Substitutions in a minibinder against a bacterial dehydratase

The starting design is an 86-residue minibinder that lays its third strand alongside a strand of its target, putative pterin-4-alpha-carbinolamine dehydratase 1, and rests its first helix against a target helix. All structures and binding outcomes here come from computation, not measurement.

Target: MSEKLESQTCTPCRGGIPPLERAEAEALLVETPGWTLADDAGRLERSFTFRNFAQALEFVSGVGRLAEEQGHHPEISFGWGHATVSWRTKKIKGLHRNDFVMAAKTSELAAGMTQG

Starting design: SSLSIVFRYEEDADGKIKPFIDFTLTFPDDDEFNFTIRFDDDDDEDDSNYFRELQRAFREFAKANGVSDEEFDRAFSSAKITRSFG

Predicted structure:
Amino acid sequence: MSEKLESQTCTPCRGGIPPLERAEAEALLVETPGWTLADDAGRLERSFTFRNFAQALEFVSGVGRLAEEQGHHPEISFGWGHATVSWRTKKIKGLHRNDFVMAAKTSELAAGMTQG
Amino acid sequence: SSLSIVFRYEEDADGKIKPFIDFTLTFPDDDEFNFTIRFDDDDDEDDSNYFRELQRAFREFAKANGVSDEEFDRAFSSAKITRSFG
């Protein structure tokens, strides 16, 4: 409770553990407003809008740098003025707490761009 | 790590063809860095600047993961979108 998700770091996931159950994912989802559960609670997803392609690419590039930093990588769809970011943990075929940490960091990045 | 760049298209509800590029870096541990770029075909902007910015960003990620510039150039050139519509 004392540390916000966006301030945390991803921890290594070794696989061989079950993904978060829906109830667990929904509890964490409360801490990532704007994100939705998809694929039967196996994936987190959020769409973002921007003024143009340059801003979308800047955002996507920033998410990419976060992914390299944390060692956990997203699926991203983007084009002129929009991006949709998806997080999941393929090793466990579902969601891990890391996915919510990354979702929170993604939201913080977007807020810094749209508010500035 | 291995790089894959794929051209594909989808038909929208109005029957229009929408081109996409899928950019995927695949890691040995099943993790993937996956991008799908959707092009807006009603934009009159210069496409060369669009591809240049894409190339720069994705080359940076590919290089960080051990994909040489030569390897990237081959893959990205094959993914180039041609705007010539007869």

Binder residues N34, T36 and R38 pair with the backbone of target P74, I76 and F78, while F33, F35 and I37 supply hydrophobic packing. Below, residues belong to the binder unless marked as the target's. Each variant is made from and compared with the working design, the best so far.

1. Should I expect binding to change with D to L at position 29, F to H at 35 and R to N at 38? D29 forms a salt bridge with target K91, F35 lies against target V60, I76 and F78, and R38 hydrogen-bonds to target F78 and H82. Yes, predicted binding is far worse. No reliable pose emerges; lost charge pairing and a polar ring in a hydrophobic patch are plausible causes.

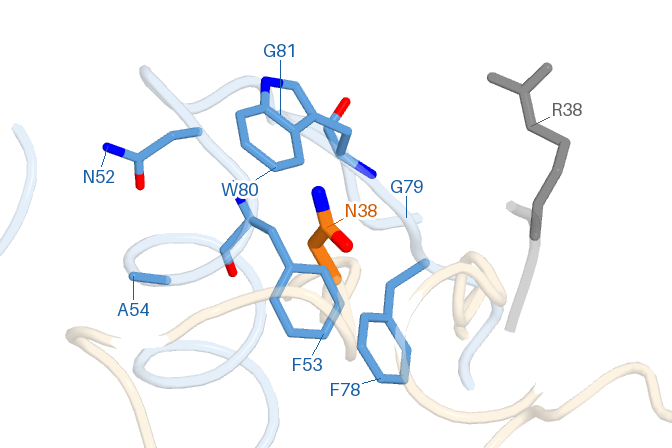
R (gray) to N (orange) at position 38, overlaid on the earlier pose, with target F78, G79 and W80 in blue. The close-ups each come from a single predicted structure, whose polar contacts are dashed; the text follows the consensus of the predictions, so the two can differ.

2. How does binding fare with F to Y at position 33, E to D at 53 and F to Y at 61? F33 nestles among target G64, A67, E68, H73 and P74, E53 grazes target L57, and F61 covers target S61 and G64. Predicted binding is severely impaired. The binder cannot be placed with confidence, perhaps because the added hydroxyls are costly to bury.

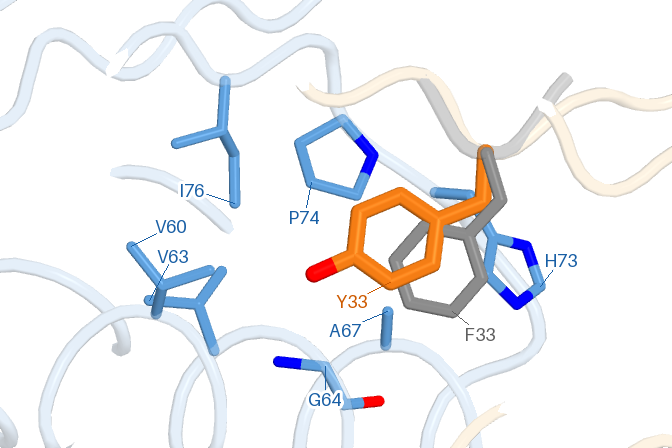
F to Y at position 33, near target G64, A67, H73 and P74.

3. Does the fit improve with D to Y at position 30, D to E at 43 and N to R at 65? D30 brushes target K90, D43 meets target W80, and N65 hydrogen-bonds to target E68. No, modelled binding worsens greatly. Arginine might seem a natural partner for that glutamate, but without a dependable pose the cause stays unclear.

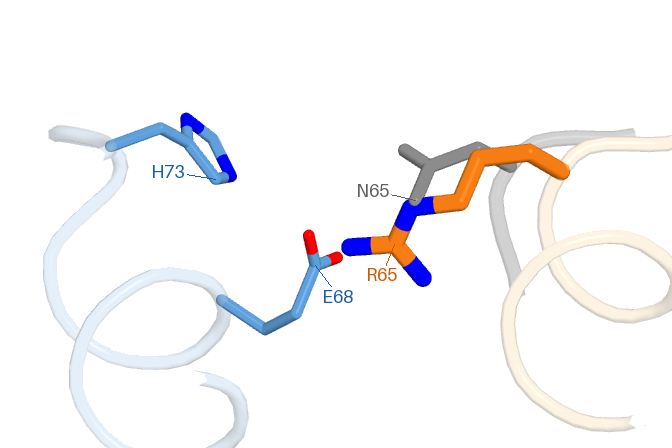
N to R at position 65, overlaid on the earlier pose, with target E68 and H73.

4. Is the binder stronger, weaker or unchanged with E to K at position 53 and F to I at 61? E53 skims target L57, and F61 rests on target S61 and G64. It is predicted to be weaker. K53 stays peripheral and I61 hardly reaches target G64, although D40 gains a hydrogen bond to target H82. Isoleucine may cover this shallow helix surface poorly.

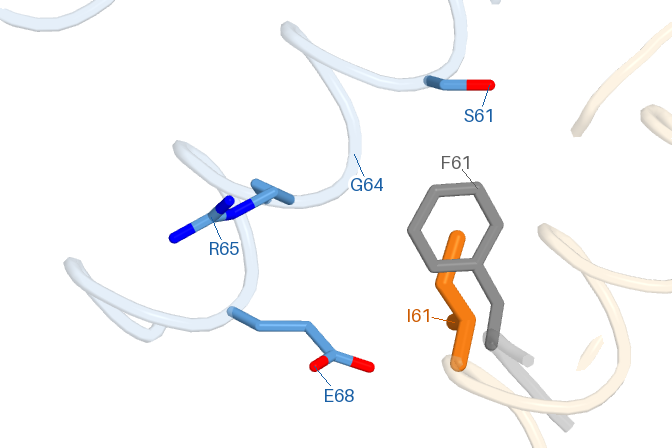
F to I at position 61, facing target S61 and G64.

5. Is D to N at position 31 a gain, a loss or neutral? D31 leans on target H73 and hydrogen-bonds to it. It is a predicted loss. N31 gives up both contacts and only grazes target K91. Since the two side chains are similar in size, the histidine probably prefers the charged carboxylate as a partner.

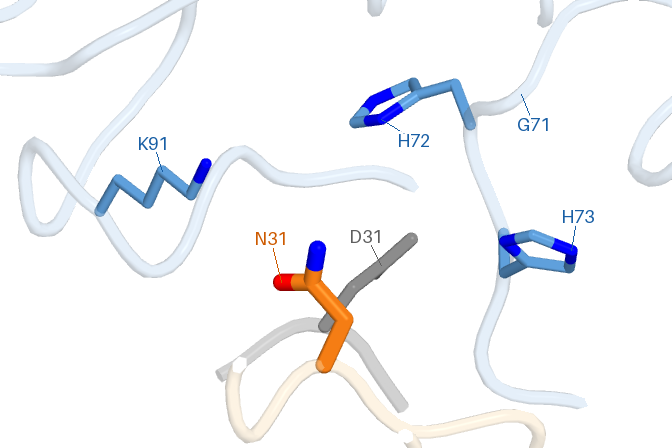
D to N at position 31, with target H73 and K91.

6. If I change Y to F at position 50, which sits against target F53, does binding go down? No, predicted binding holds steady. F50 keeps that contact, suggesting that the hydroxyl adds little. The starting design remains the working design.

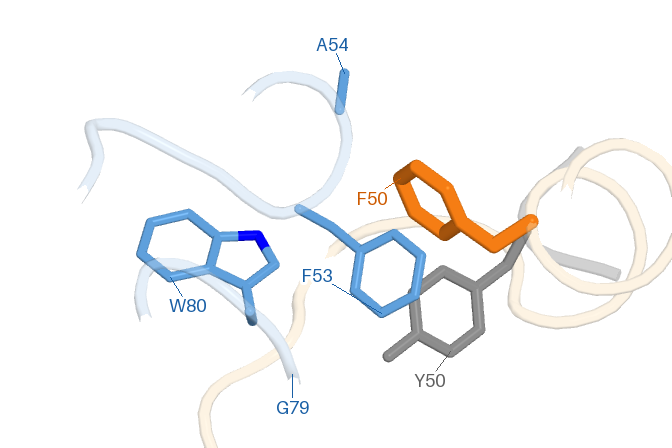
Y to F at position 50, beside target F53 and W80.

7. Should I expect F to Y at position 33 and T to F at 36 to leave binding intact? F33 sits between the target's helix and its H73 loop, while T36 pairs with target I76 and F78 and touches target S77. No, computed binding falls sharply, with no trustworthy pose. Tyrosine at 33 again comes under suspicion, but a bulky ring at 36 could also disturb the strand pairing.

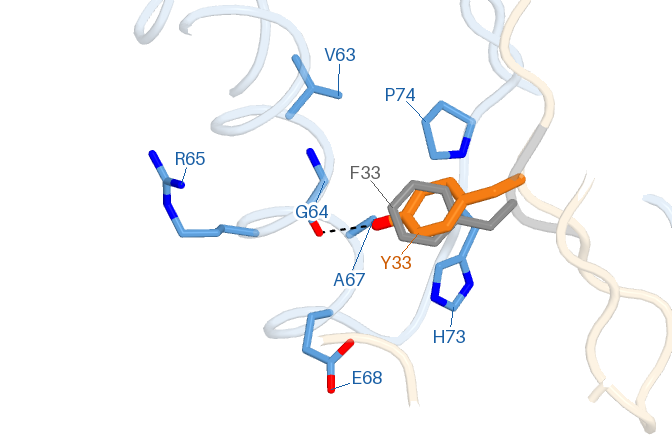
F to Y at position 33, among target G64, A67, E68 and H73.

8. What happens to binding with A to T at position 57, where alanine just reaches target S61? Predicted binding improves. T57 lightly contacts target L57 and S61, and E53 now settles against that leucine. The larger side chain probably helps fill space between the helices. This variant becomes the working design.

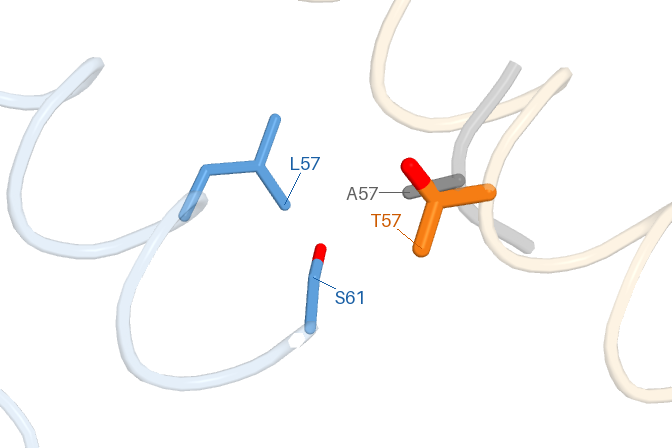
A to T at position 57, opposite target L57 and S61.

9. Does complementarity improve with F to M at position 27, F to I at 35 and D to R at 41? F27 meets target H73, F35 spans target V60, I76 and F78, and D41 has no lasting partner. Yes, predicted binding improves greatly. M27 retains target H73, I35 contacts target F78, R41 lies against target W80, and D40 hydrogen-bonds to target H82. Arginine against an aromatic ring may help, as may a smaller hydrophobe at 35, but their effects cannot be separated. All three substitutions carry forward.

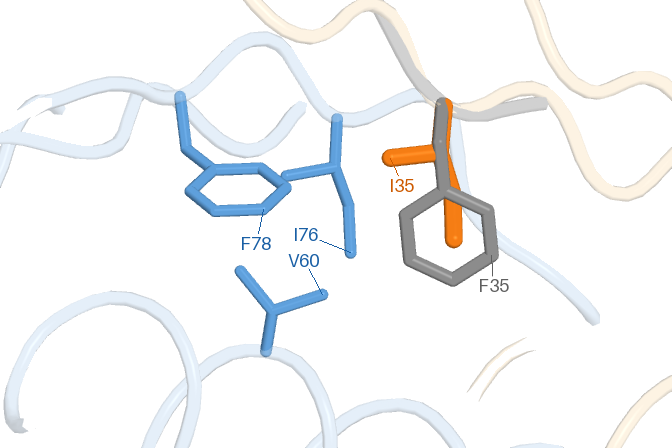
F to I at position 35, with target V60, I76 and F78.

10. Do N to V at position 34, R to Y at 38 and Y to D at 50 make a stronger, weaker or similar binder? N34 pairs with target P74 and I76 and touches target E75, R38 pairs with target F78, and Y50 meets target F53. The prediction is a similar binder, so none is kept. Those contacts persist, Y38 adds target S77, and L54 loses target F53. The strand probably tolerates these changes because its pairing uses backbone atoms.

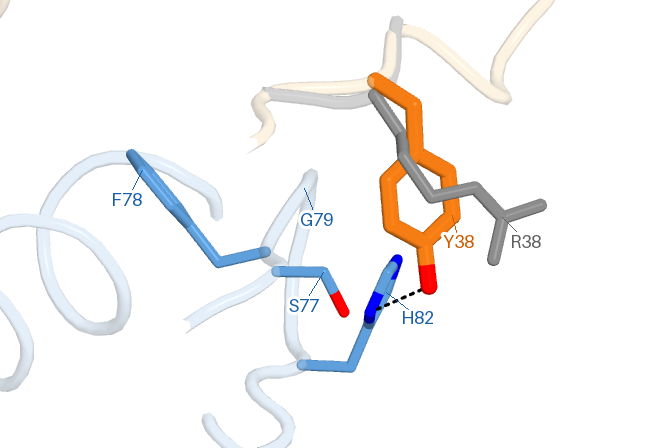
R to Y at position 38, near target S77, F78 and H82.

11. Do F to L at position 33, E to L at 53 and F to L at 61 amount to a gain, a loss or neither? F33 contacts target G64, H73 and P74, E53 target L57, and F61 target S61 and G64. The computed result is neutral, and the working design stands. L33 loses target G64 and L61 loses target S61, while L53 adds target A54. I35, Y50 and F58 pick up target V60, W80 and L57 respectively, possibly offsetting the losses.

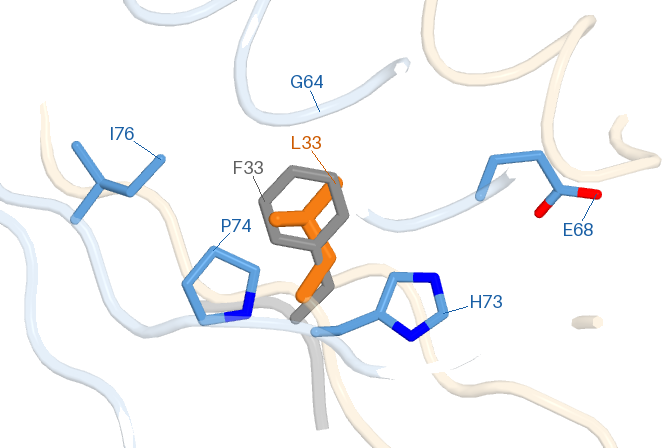
F to L at position 33, with target G64, H73 and P74.

12. If I introduce R to T at position 38, D to Y at 40 and F to S at 61, does binding go down? R38 pairs with target F78, D40 hydrogen-bonds to target H82, and F61 covers target S61 and G64. Yes, predicted binding drops steeply. No convincing pose remains, perhaps because a carboxylate partner and hydrophobic cover disappear together.

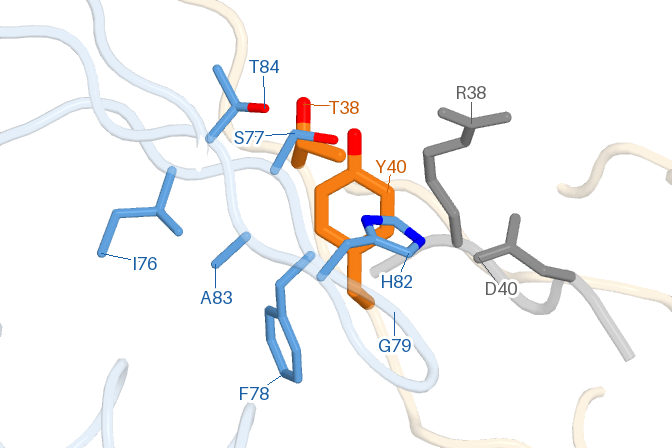
R to T at position 38 and D to Y at 40, overlaid on the earlier pose, with target S77, F78 and H82.

13. Should I expect F to L at position 33 alone to alter binding, given that the ring touches target G64, H73 and P74? No, modelled binding stays about level. L33 keeps the histidine and proline contacts, and I35 gains target V60. A smaller hydrophobe apparently suffices, though the working design retains F33.

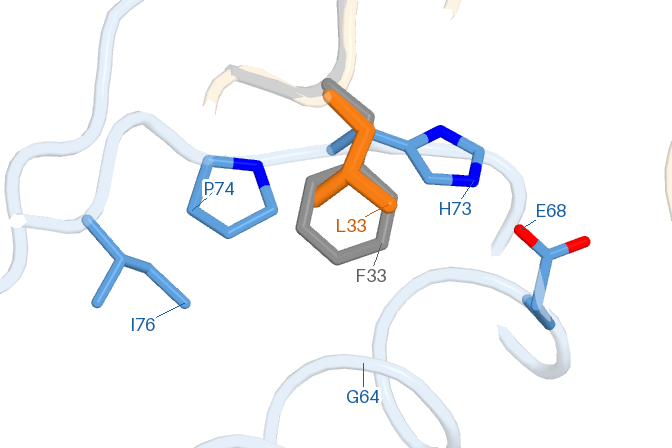
F to L at position 33, beside target H73, P74 and I76.

14. How does binding respond to N to L at position 34 and T to I at 36? These residues pair with the target strand and touch target E75 and S77 respectively. Predicted binding is essentially unchanged, and neither substitution is kept. Those contacts survive and I35 adds target V60, suggesting that neither site needs a polar side chain.

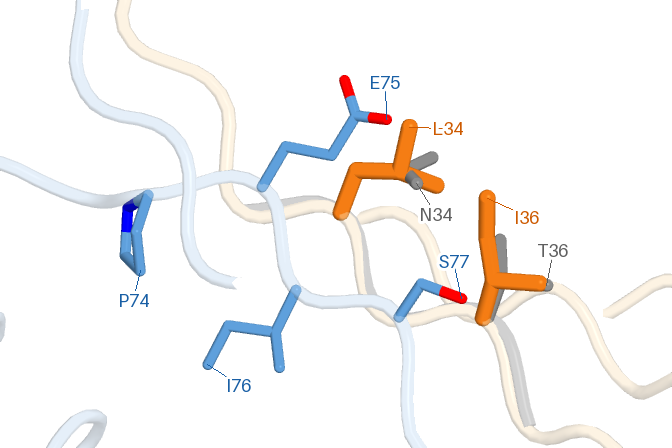
N to L at position 34 and T to I at 36, along target P74 to S77.

15. Does the fit improve with I to A at position 37 and L to T at 54? Both residues press against target F53 and F78, and L54 also meets target L57. Yes, predicted binding improves, and both substitutions carry forward. A37 keeps target F78, T54 only skims the old partners, and D40 loses its hydrogen bond to target H82. However, I35 and F61 gain target V60, and F39 gains target F53. Trimming these side chains may let their neighbours settle closer.

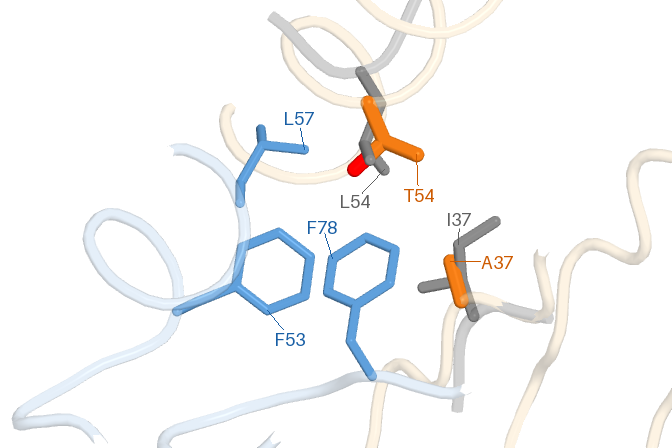
I to A at position 37 and L to T at 54, with target F53, L57 and F78.

16. Is the binder stronger, weaker or unchanged with Y to D at position 50, where tyrosine contacts target F53 and W80? It is predicted to be about the same, so Y50 stays. D50 keeps only target F53, suggesting that the ring is dispensable here.

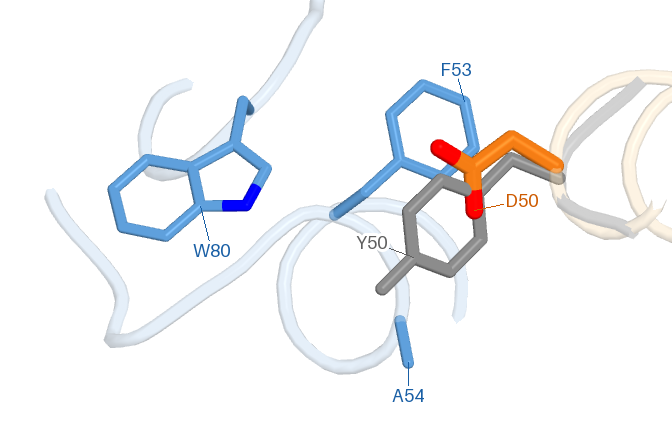
Y to D at position 50, near target F53, A54 and W80.

The best design is variant 15, with a confidently modelled interface and far better predicted binding than the start. It carries F to M at position 27, F to I at 35, I to A at 37, D to R at 41, L to T at 54 and A to T at 57.

Final design: SSLSIVFRYEEDADGKIKPFIDFTLTMPDDDEFNITARFDRDDDEDDSNYFRETQRTFREFAKANGVSDEEFDRAFSSAKITRSFG

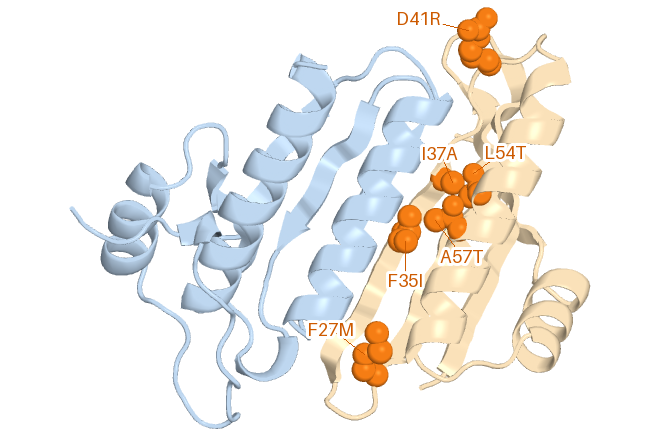
The final complex, with the target pale blue, the binder pale orange and side chains that differ from the start as orange spheres.

The predictions favor a binder whose positions 34, 36 and 38 pair with the backbone of target P74, I76 and F78, with some freedom in their side chains. Around target H73, they favor aspartate at 31 and phenylalanine or leucine at 33. Against the target helix, they favor threonine at 57 and a sizeable hydrophobe, phenylalanine or possibly leucine, at 61. The target's patch of F53, V60 and F78 seems to suit modest bulk: isoleucine at 35, alanine at 37 and threonine at 54. These, like M27 by target H73 and R41 by target W80, are supported only in combination. Position 50 is permissive.

The clearest thing to avoid is asparagine at 31. Tyrosine at 33, histidine at 35, phenylalanine at 36, asparagine or threonine at 38, and tyrosine, isoleucine or serine at 61 also accompany predicted losses, though always alongside other substitutions.